User: The target is a virulence factor domain-containing protein from Chloroflexota.

Target sequence: MATIRIMYWKEIPVQIQILDGPNSKSIQLDSRFQEGVDAIAMFDGSAGTDAYIDSWHWGKEQNITTNAETESKNLADQYNKNFPNDFVKRIRDLHRSGTRKPSPGAVDHWLN

Starting binder: DSEIEKIYKKLKKEFKKRLRKFIKKIKDSDVDEEEREKKFPPYMSHLRSFLQFILELKQKMEQQ

The predicted pose of the binder on its target:
């Protein structure tokens, strides 16, 4: 049974992974997500510490019910198209206000 | 297993060392904070394969 999950750096999504037993395939989200990770890592002091490596976490696994390629492509398109273009600024604002939640899925509601 | 964990720890230490060296170099420059944040993503692109390899080792350790 194949499953799908999102790789996050803290709350920032960067990669979709399809798992099928010992096999895996990865889809990188648009480069703006990795660039955003690096910008926030400089901003919050994670760059150059163990936190940069240690903050990569998987989100919840979802079972693939139909077609893995189609479901993963649709998920990637949703993030690439609908995740706010200003998400780095939003995270900085949350951090400065003390309301940032730096964990997987914390800002996925921004897709709506 | 324990060999993967040893390799992971060594590579993580080396990656952190390279990153710290770069950060020190840009902090010692005359550029402001905004310019430093602009220089970091291009530098990270040079380390992307190294980072991906480390993350793959981390995943293997977590799946055991």

All structures and binding effects here are computed estimates, untested by experiment.

The first round pairs K12A with E62I. Binder K12, in helix 1, rests on target I53 and forms a salt bridge with D54; binder E62, in helix 2, grazes target W58. Is predicted binding better or worse?

Model: Worse, so the starting design remains the current lead. A12 only brushes target I53, and I62 still grazes W58. Binder K16 shifts from target G48 and T49 toward I53, and binder L19 loses target G48. The missing salt bridge is the likeliest cause, though the mutations come together.

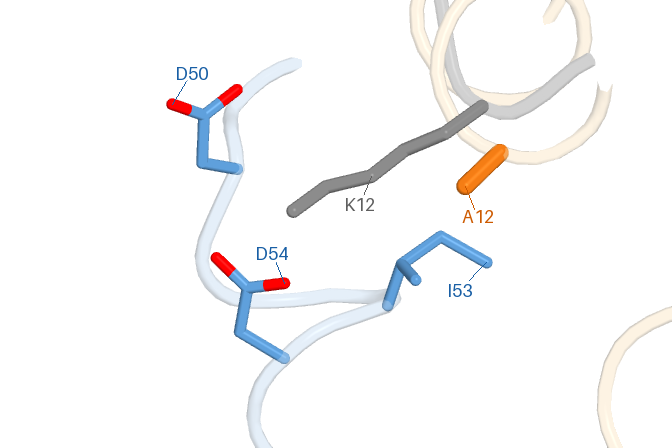
K12A beside target D50, I53 and D54, with the old side chain gray, the new one orange and target residues blue. Here and below, any dashes link polar atoms that lie close in one sampled model; a bond that most other predictions lack is treated as absent in the text.

User: Binder R36, in helix 2, just reaches target M42. Is R36A predicted to bind more tightly?

Model: Yes, and it becomes the current lead. A36 also just reaches target M42, while binder Y8 gains contact with target I53. Alanine may steady the helix, but the contacts offer no clear explanation.

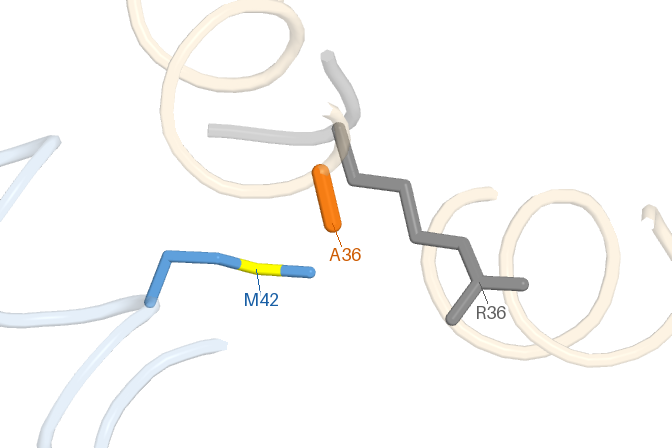
R36A beside target M42.

User: Binder L19, in helix 1, lies against target G48 and Y52. My colleague expects L19N to bind more poorly. Is that so?

Model: Yes, far more poorly in the prediction, so L19 stays. No reliable bound arrangement emerges. Asparagine's polar amide, with no methyl group for packing, probably suits this sheltered spot badly.

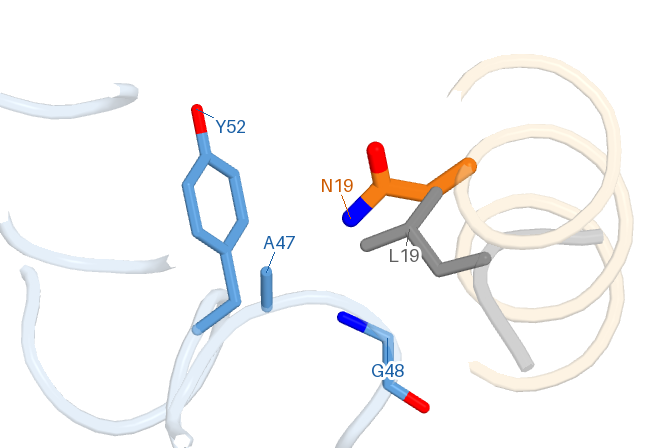
L19N beside target A47, G48 and Y52.

User: Binder R20 contacts target G48 and hydrogen-bonds to its backbone; binder F40 covers target D38, M42 and A47. Does R20K with F40I retain less affinity?

Model: No, predicted affinity is about the same, and neither is kept. K20 touches target G48 without the hydrogen bond, and I40 holds D38 and M42 but loses A47. Preserving charge and hydrophobicity may be enough here.

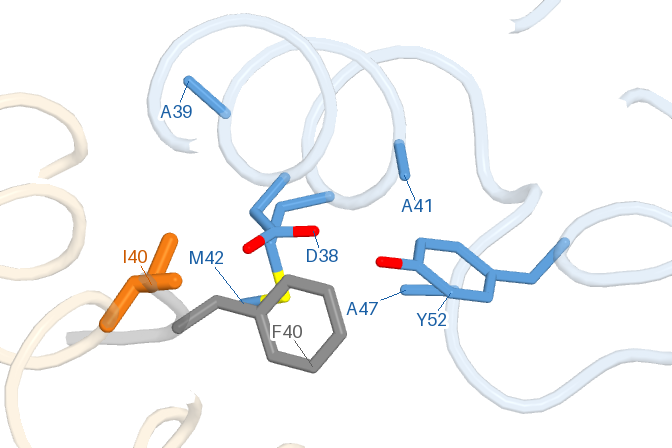
F40I beside target D38, M42, A47 and Y52.

User: Binder F15, in helix 1, sits against target Y52 and I53; the binder's loop residue D32 has no stable contact. Does F15H with D32G leave binding unchanged?

Model: No, predicted binding falls sharply, and both are dropped. The binder cannot be placed with confidence. A more polar ring on a hydrophobic patch, or a looser loop, could be responsible.

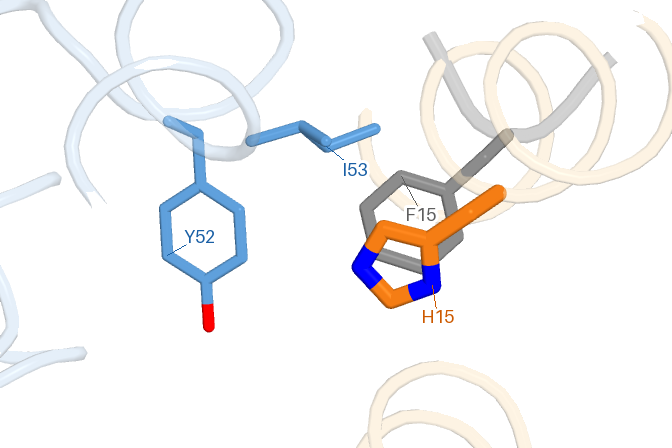
F15H beside target Y52 and I53.

User: Binder K12 now touches target D50 as well as I53 and D54, and binder L51 meets target Y52. Does K12V with L51I give better affinity?

Model: No, much poorer predicted affinity, so the current lead stands. The modelled complex is too uncertain to read. Valine cannot form the salt bridge with target D54, though isoleucine's different shape may also contribute.

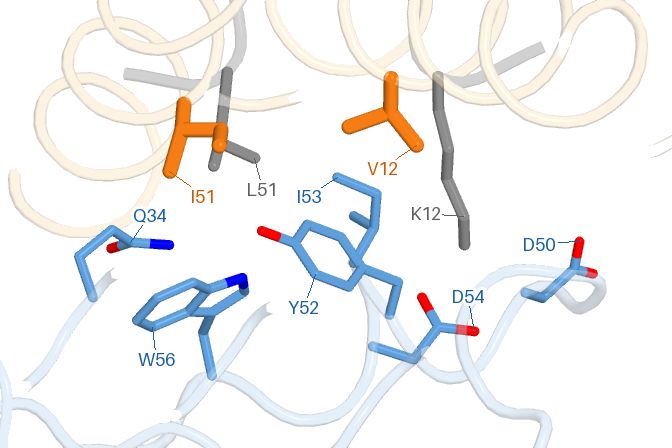
K12V and L51I near target D50, Y52, I53, D54 and W56.

User: Binder K6 and K27, in helix 1, make no lasting target contact. Is K6A with K27E better or worse?

Model: Neither; predicted binding is about the same, and they are set aside. Both new residues stay clear of the target, which probably explains the tolerance.

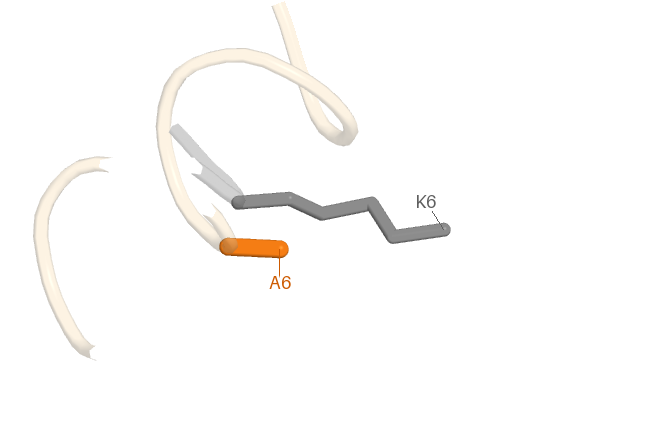
K6A, with no target residue close enough to draw.

User: Binder K12 pairs with target D54, while binder E37, in helix 2, touches target F43 and pairs with R92. Does K12S with E37D bind more tightly?

Model: No, modelled binding is far weaker, with no dependable docking, and both are discarded. Serine has no charge, and the shorter aspartate may fall short of target R92, so two salt bridges could be lost.

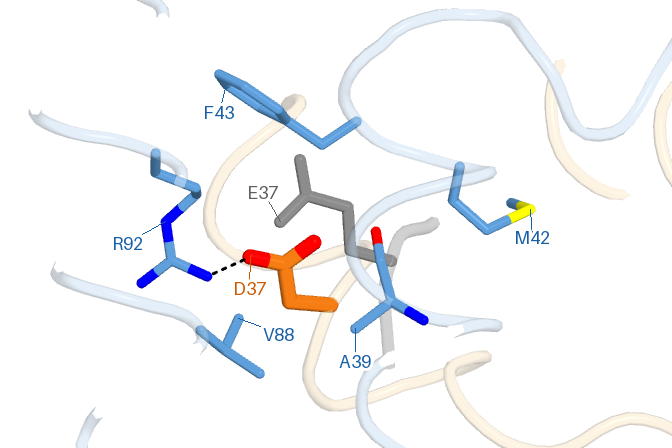
E37D beside target M42, F43 and R92.

User: Binder K16, in helix 1, lies along target G48, T49 and D50, forming a salt bridge with D50. Is my colleague right that K16H binds more poorly?

Model: Yes, it is predicted to, so K16 stays. H16 touches target T49, D50 and I53, hydrogen-bonding to D50 and the T49 backbone. These bonds from a mostly neutral ring apparently cannot replace the charge pair.

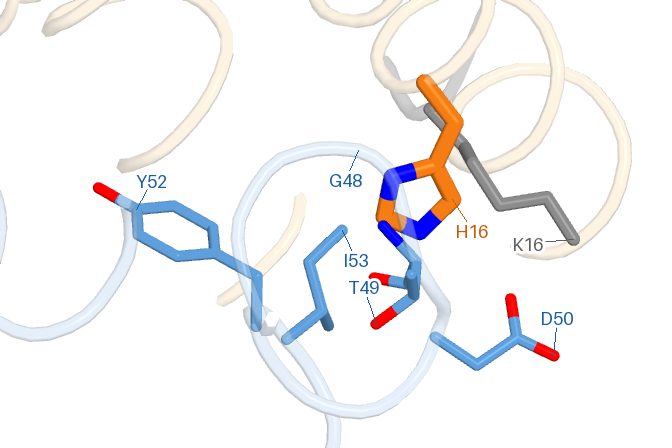
K16H beside target G48, T49, D50 and I53.

User: Does K12L alone, replacing the binder lysine that meets target D50, I53 and D54, retain less affinity?

Model: Yes, far less by prediction, and it is dropped. No convincing complex forms. This single mutation suggests that hydrophobic bulk cannot replace the positive charge near target D50 and D54, consistent with the alanine, valine and serine variants.

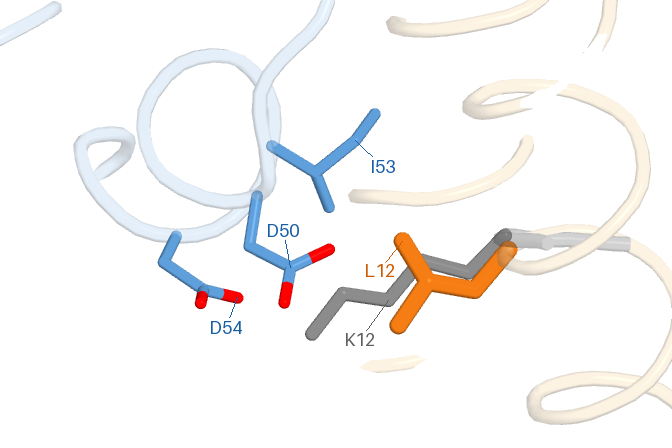
K12L, laid onto the earlier design's pose, beside target D50, I53 and D54.

User: Binder L19 contacts target G48 and Y52, and binder Q59, in helix 2, rests on target W58. Does L19I with Q59D leave binding unchanged?

Model: No, predicted binding rises, and both enter the current lead. I19 sits against target A47 and G48, leaving Y52, while D59 only skims W58. An early-branching side chain may fit this target loop better, but either mutation could supply the gain.

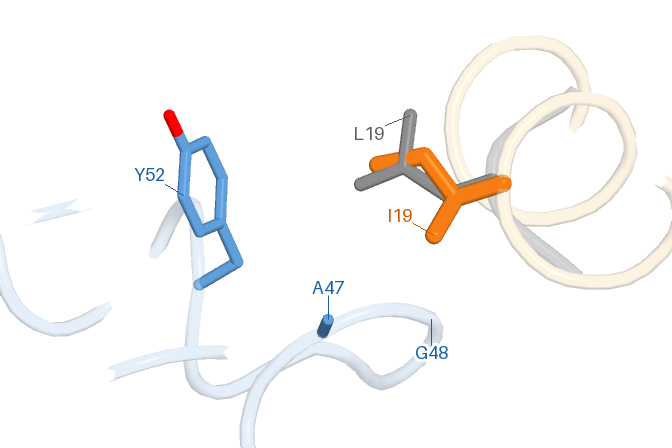
L19I beside target A47, G48 and Y52.

User: In helix 2, binder E33 has no regular contact, and binder F40 covers target D38, M42 and A47. Does E33D with F40Y give better affinity?

Model: No, poorer predicted affinity, so neither is kept. Y40 touches the same residues and D33 stays clear, leaving the drop unexplained by contacts. Burying a hydroxyl could be costly, as could aspartate's weaker preference for helices.

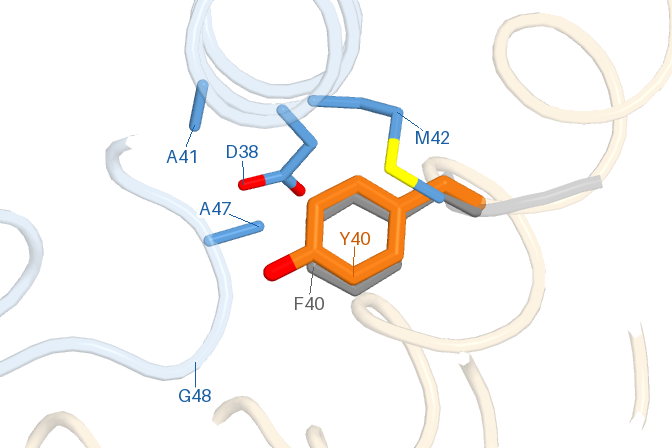
F40Y beside target D38, M42 and A47.

User: Binder I19 touches target A47 and G48; binder Q52, in helix 2, has no consistent contact. Is I19T with Q52H better or worse?

Model: Better in the prediction, and both join the current lead. T19 keeps only target G48, H52 stays clear, and binder L51 gains target W56. Unlike asparagine, threonine retains a methyl group and isoleucine's branching, so shape may matter more than hydrophobicity. The credit cannot be divided between the mutations.

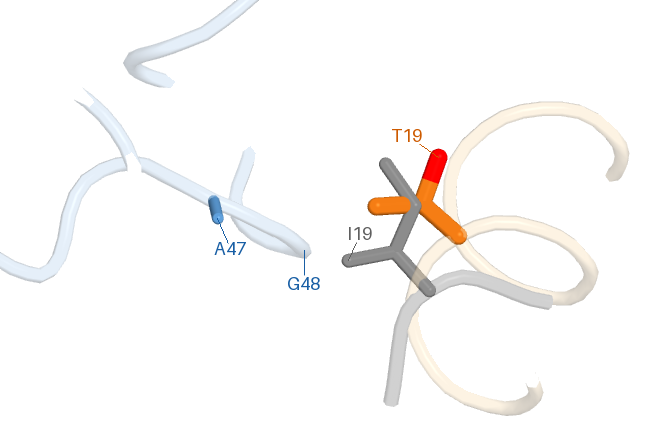
I19T beside target A47 and G48.

User: In helix 2, binder S45 lacks a stable contact, and binder K58 hydrogen-bonds to the backbone of target W56. Does S45K with K58R bind more tightly?

Model: Yes, it is predicted to, and both carry forward. R58 keeps the hydrogen bond and also lies against target W56, while K45 grazes target E35; binder I54 loses target I53. Arginine's flat end suits tryptophan, and lysine suits an acidic neighbour, so either may help.

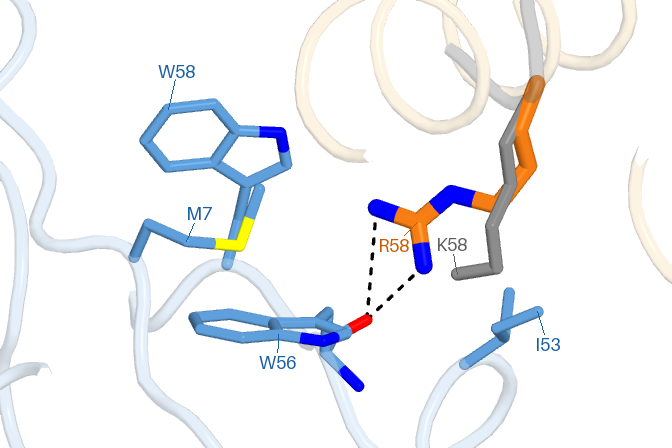
K58R beside target I53, W56 and W58.

User: Binder F15 still meets target Y52 and I53, and binder K38, in helix 2, makes no steady contact. My colleague expects F15H with K38A to bind more poorly. Is that true?

Model: Yes, modelled binding is weaker, and the current lead stands. H15 keeps both contacts and A38 makes none, but binder K16 loses contact with target D50. That loss may contribute, as may removing K38.

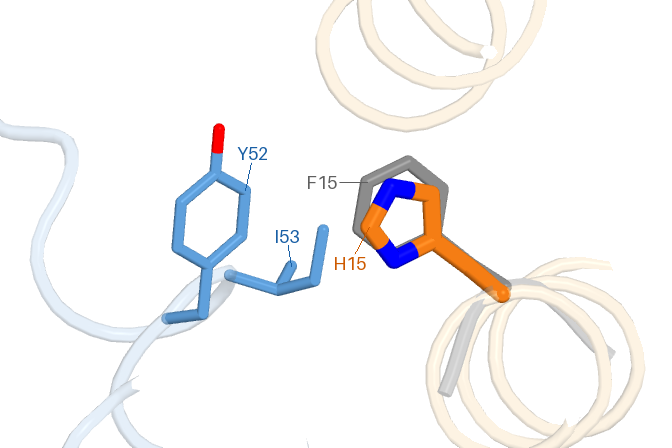
F15H beside target Y52 and I53.

User: On this lead, binder F15 touches target Y52 and I53, and binder D32 remains clear. Does F15H with D32G retain less affinity here?

Model: No, predicted affinity is about the same, and neither is adopted. H15 keeps both contacts, G32 makes none, and binder I54 regains target I53. Binder K16 again loses target D50, so that loss alone hardly explains the previous round. This pair fared far worse earlier; the intervening mutations may cushion it.

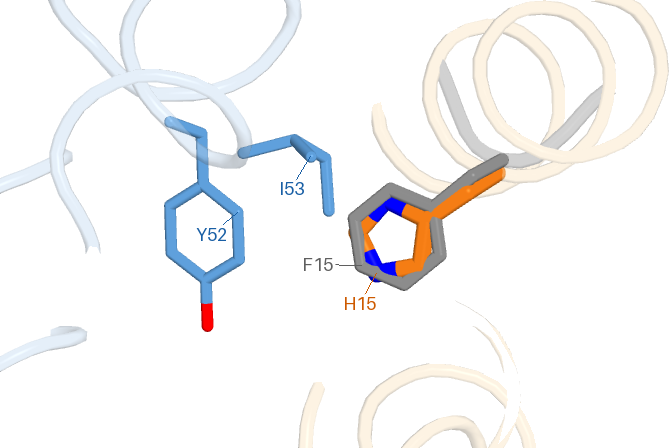
F15H against target Y52 and I53.

User: Binder L55 and R58 both rest on target W56, with R58 also hydrogen-bonding to its backbone. Does L55A with R58Y leave binding unchanged?

Model: No, predicted binding drops steeply, and both are rejected. The binder's placement becomes uncertain. Alanine offers little hydrophobic surface and tyrosine may miss the backbone bond, so either could loosen the hold on target W56.

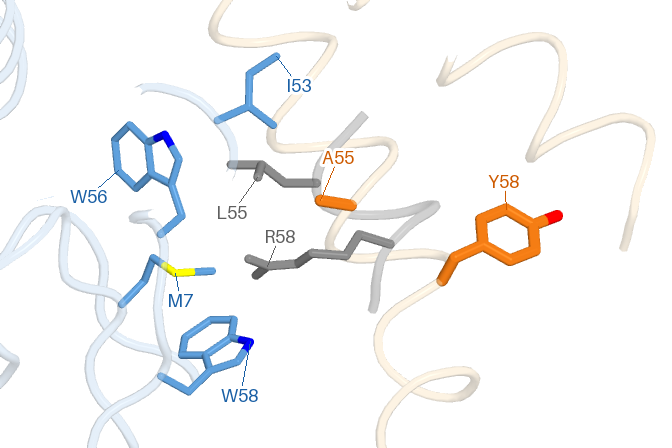
L55A and R58Y, laid onto the earlier design's pose, near target I53, W56 and W58.

User: Binder I7, in helix 1, and L57, in helix 2, have no persistent target contacts. Does I7T with L57V give better affinity?

Model: No, about equal predicted affinity, so the current lead stays. The smaller replacements also sit away from the target, which probably explains it.

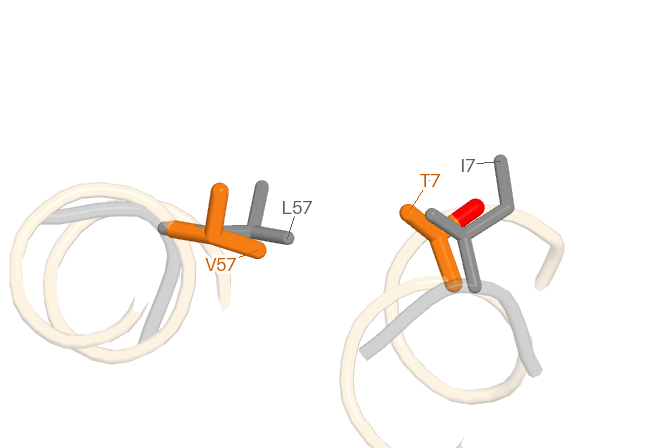
I7T and L57V, with no target residue close enough to draw.

User: Binder R48, in helix 2, touches target Q34 and forms a salt bridge with D38. Is R48I better or worse?

Model: Neither; predicted binding is about the same, and R48 stays. I48 keeps target Q34 but loses the salt bridge, while binder K45 forms one with target E35, which may compensate.

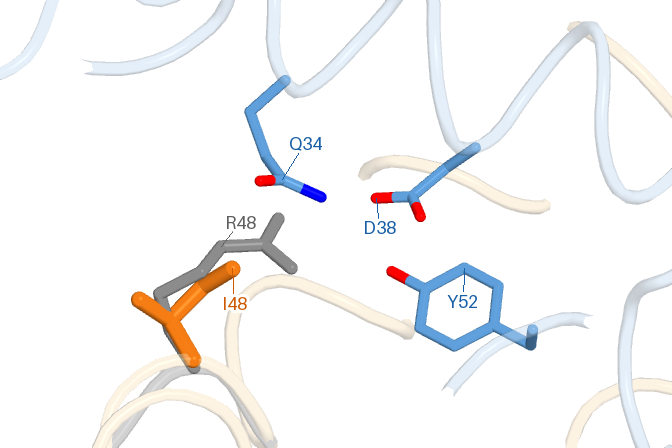
R48I beside target Q34, D38 and Y52.

User: Which design is best overall, and what does this target want?

Model: The best carries L19T, R36A, S45K, Q52H, K58R and Q59D. It has a confidently modelled interface and is predicted to bind far better than the start.

Final binder: DSEIEKIYKKLKKEFKKRTRKFIKKIKDSDVDEEEAEKKFPPYMKHLRSFLHFILELRDKMEQQ

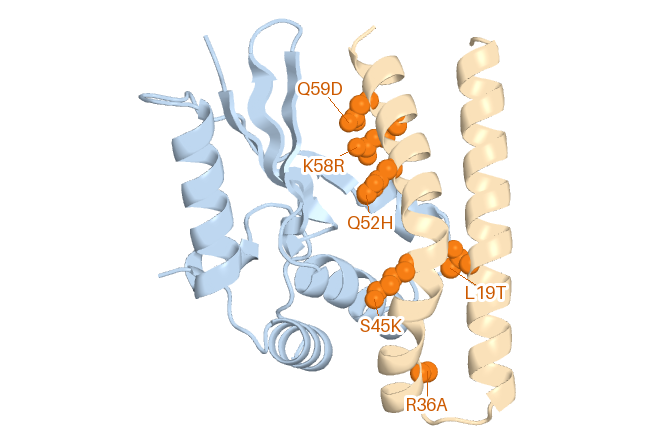
The final complex, with the target pale blue, the binder pale orange and side chains differing from the start as orange spheres.

In binder helix 1, the predictions favor lysines at 12 and 16, facing target D54 and D50. Position 19 does well with compact, branched threonine or isoleucine against target G48. Phenylalanine at 15 is the safer cover for target Y52 and I53, since histidine's effect depends on context.

In binder helix 2, they favor alanine at 36, glutamate at 37 reaching target R92, and phenylalanine or isoleucine at 40 against target M42. Binder L51, L55 and R58 hold target W56, with R58 also bonding to its backbone. The salt bridge from binder R48 appears replaceable.

The predictions argue most directly against leucine at binder position 12, histidine at 16 and asparagine at 19. E37D, F40Y, L51I, L55A and R58Y also warrant caution, though each appears only alongside another mutation.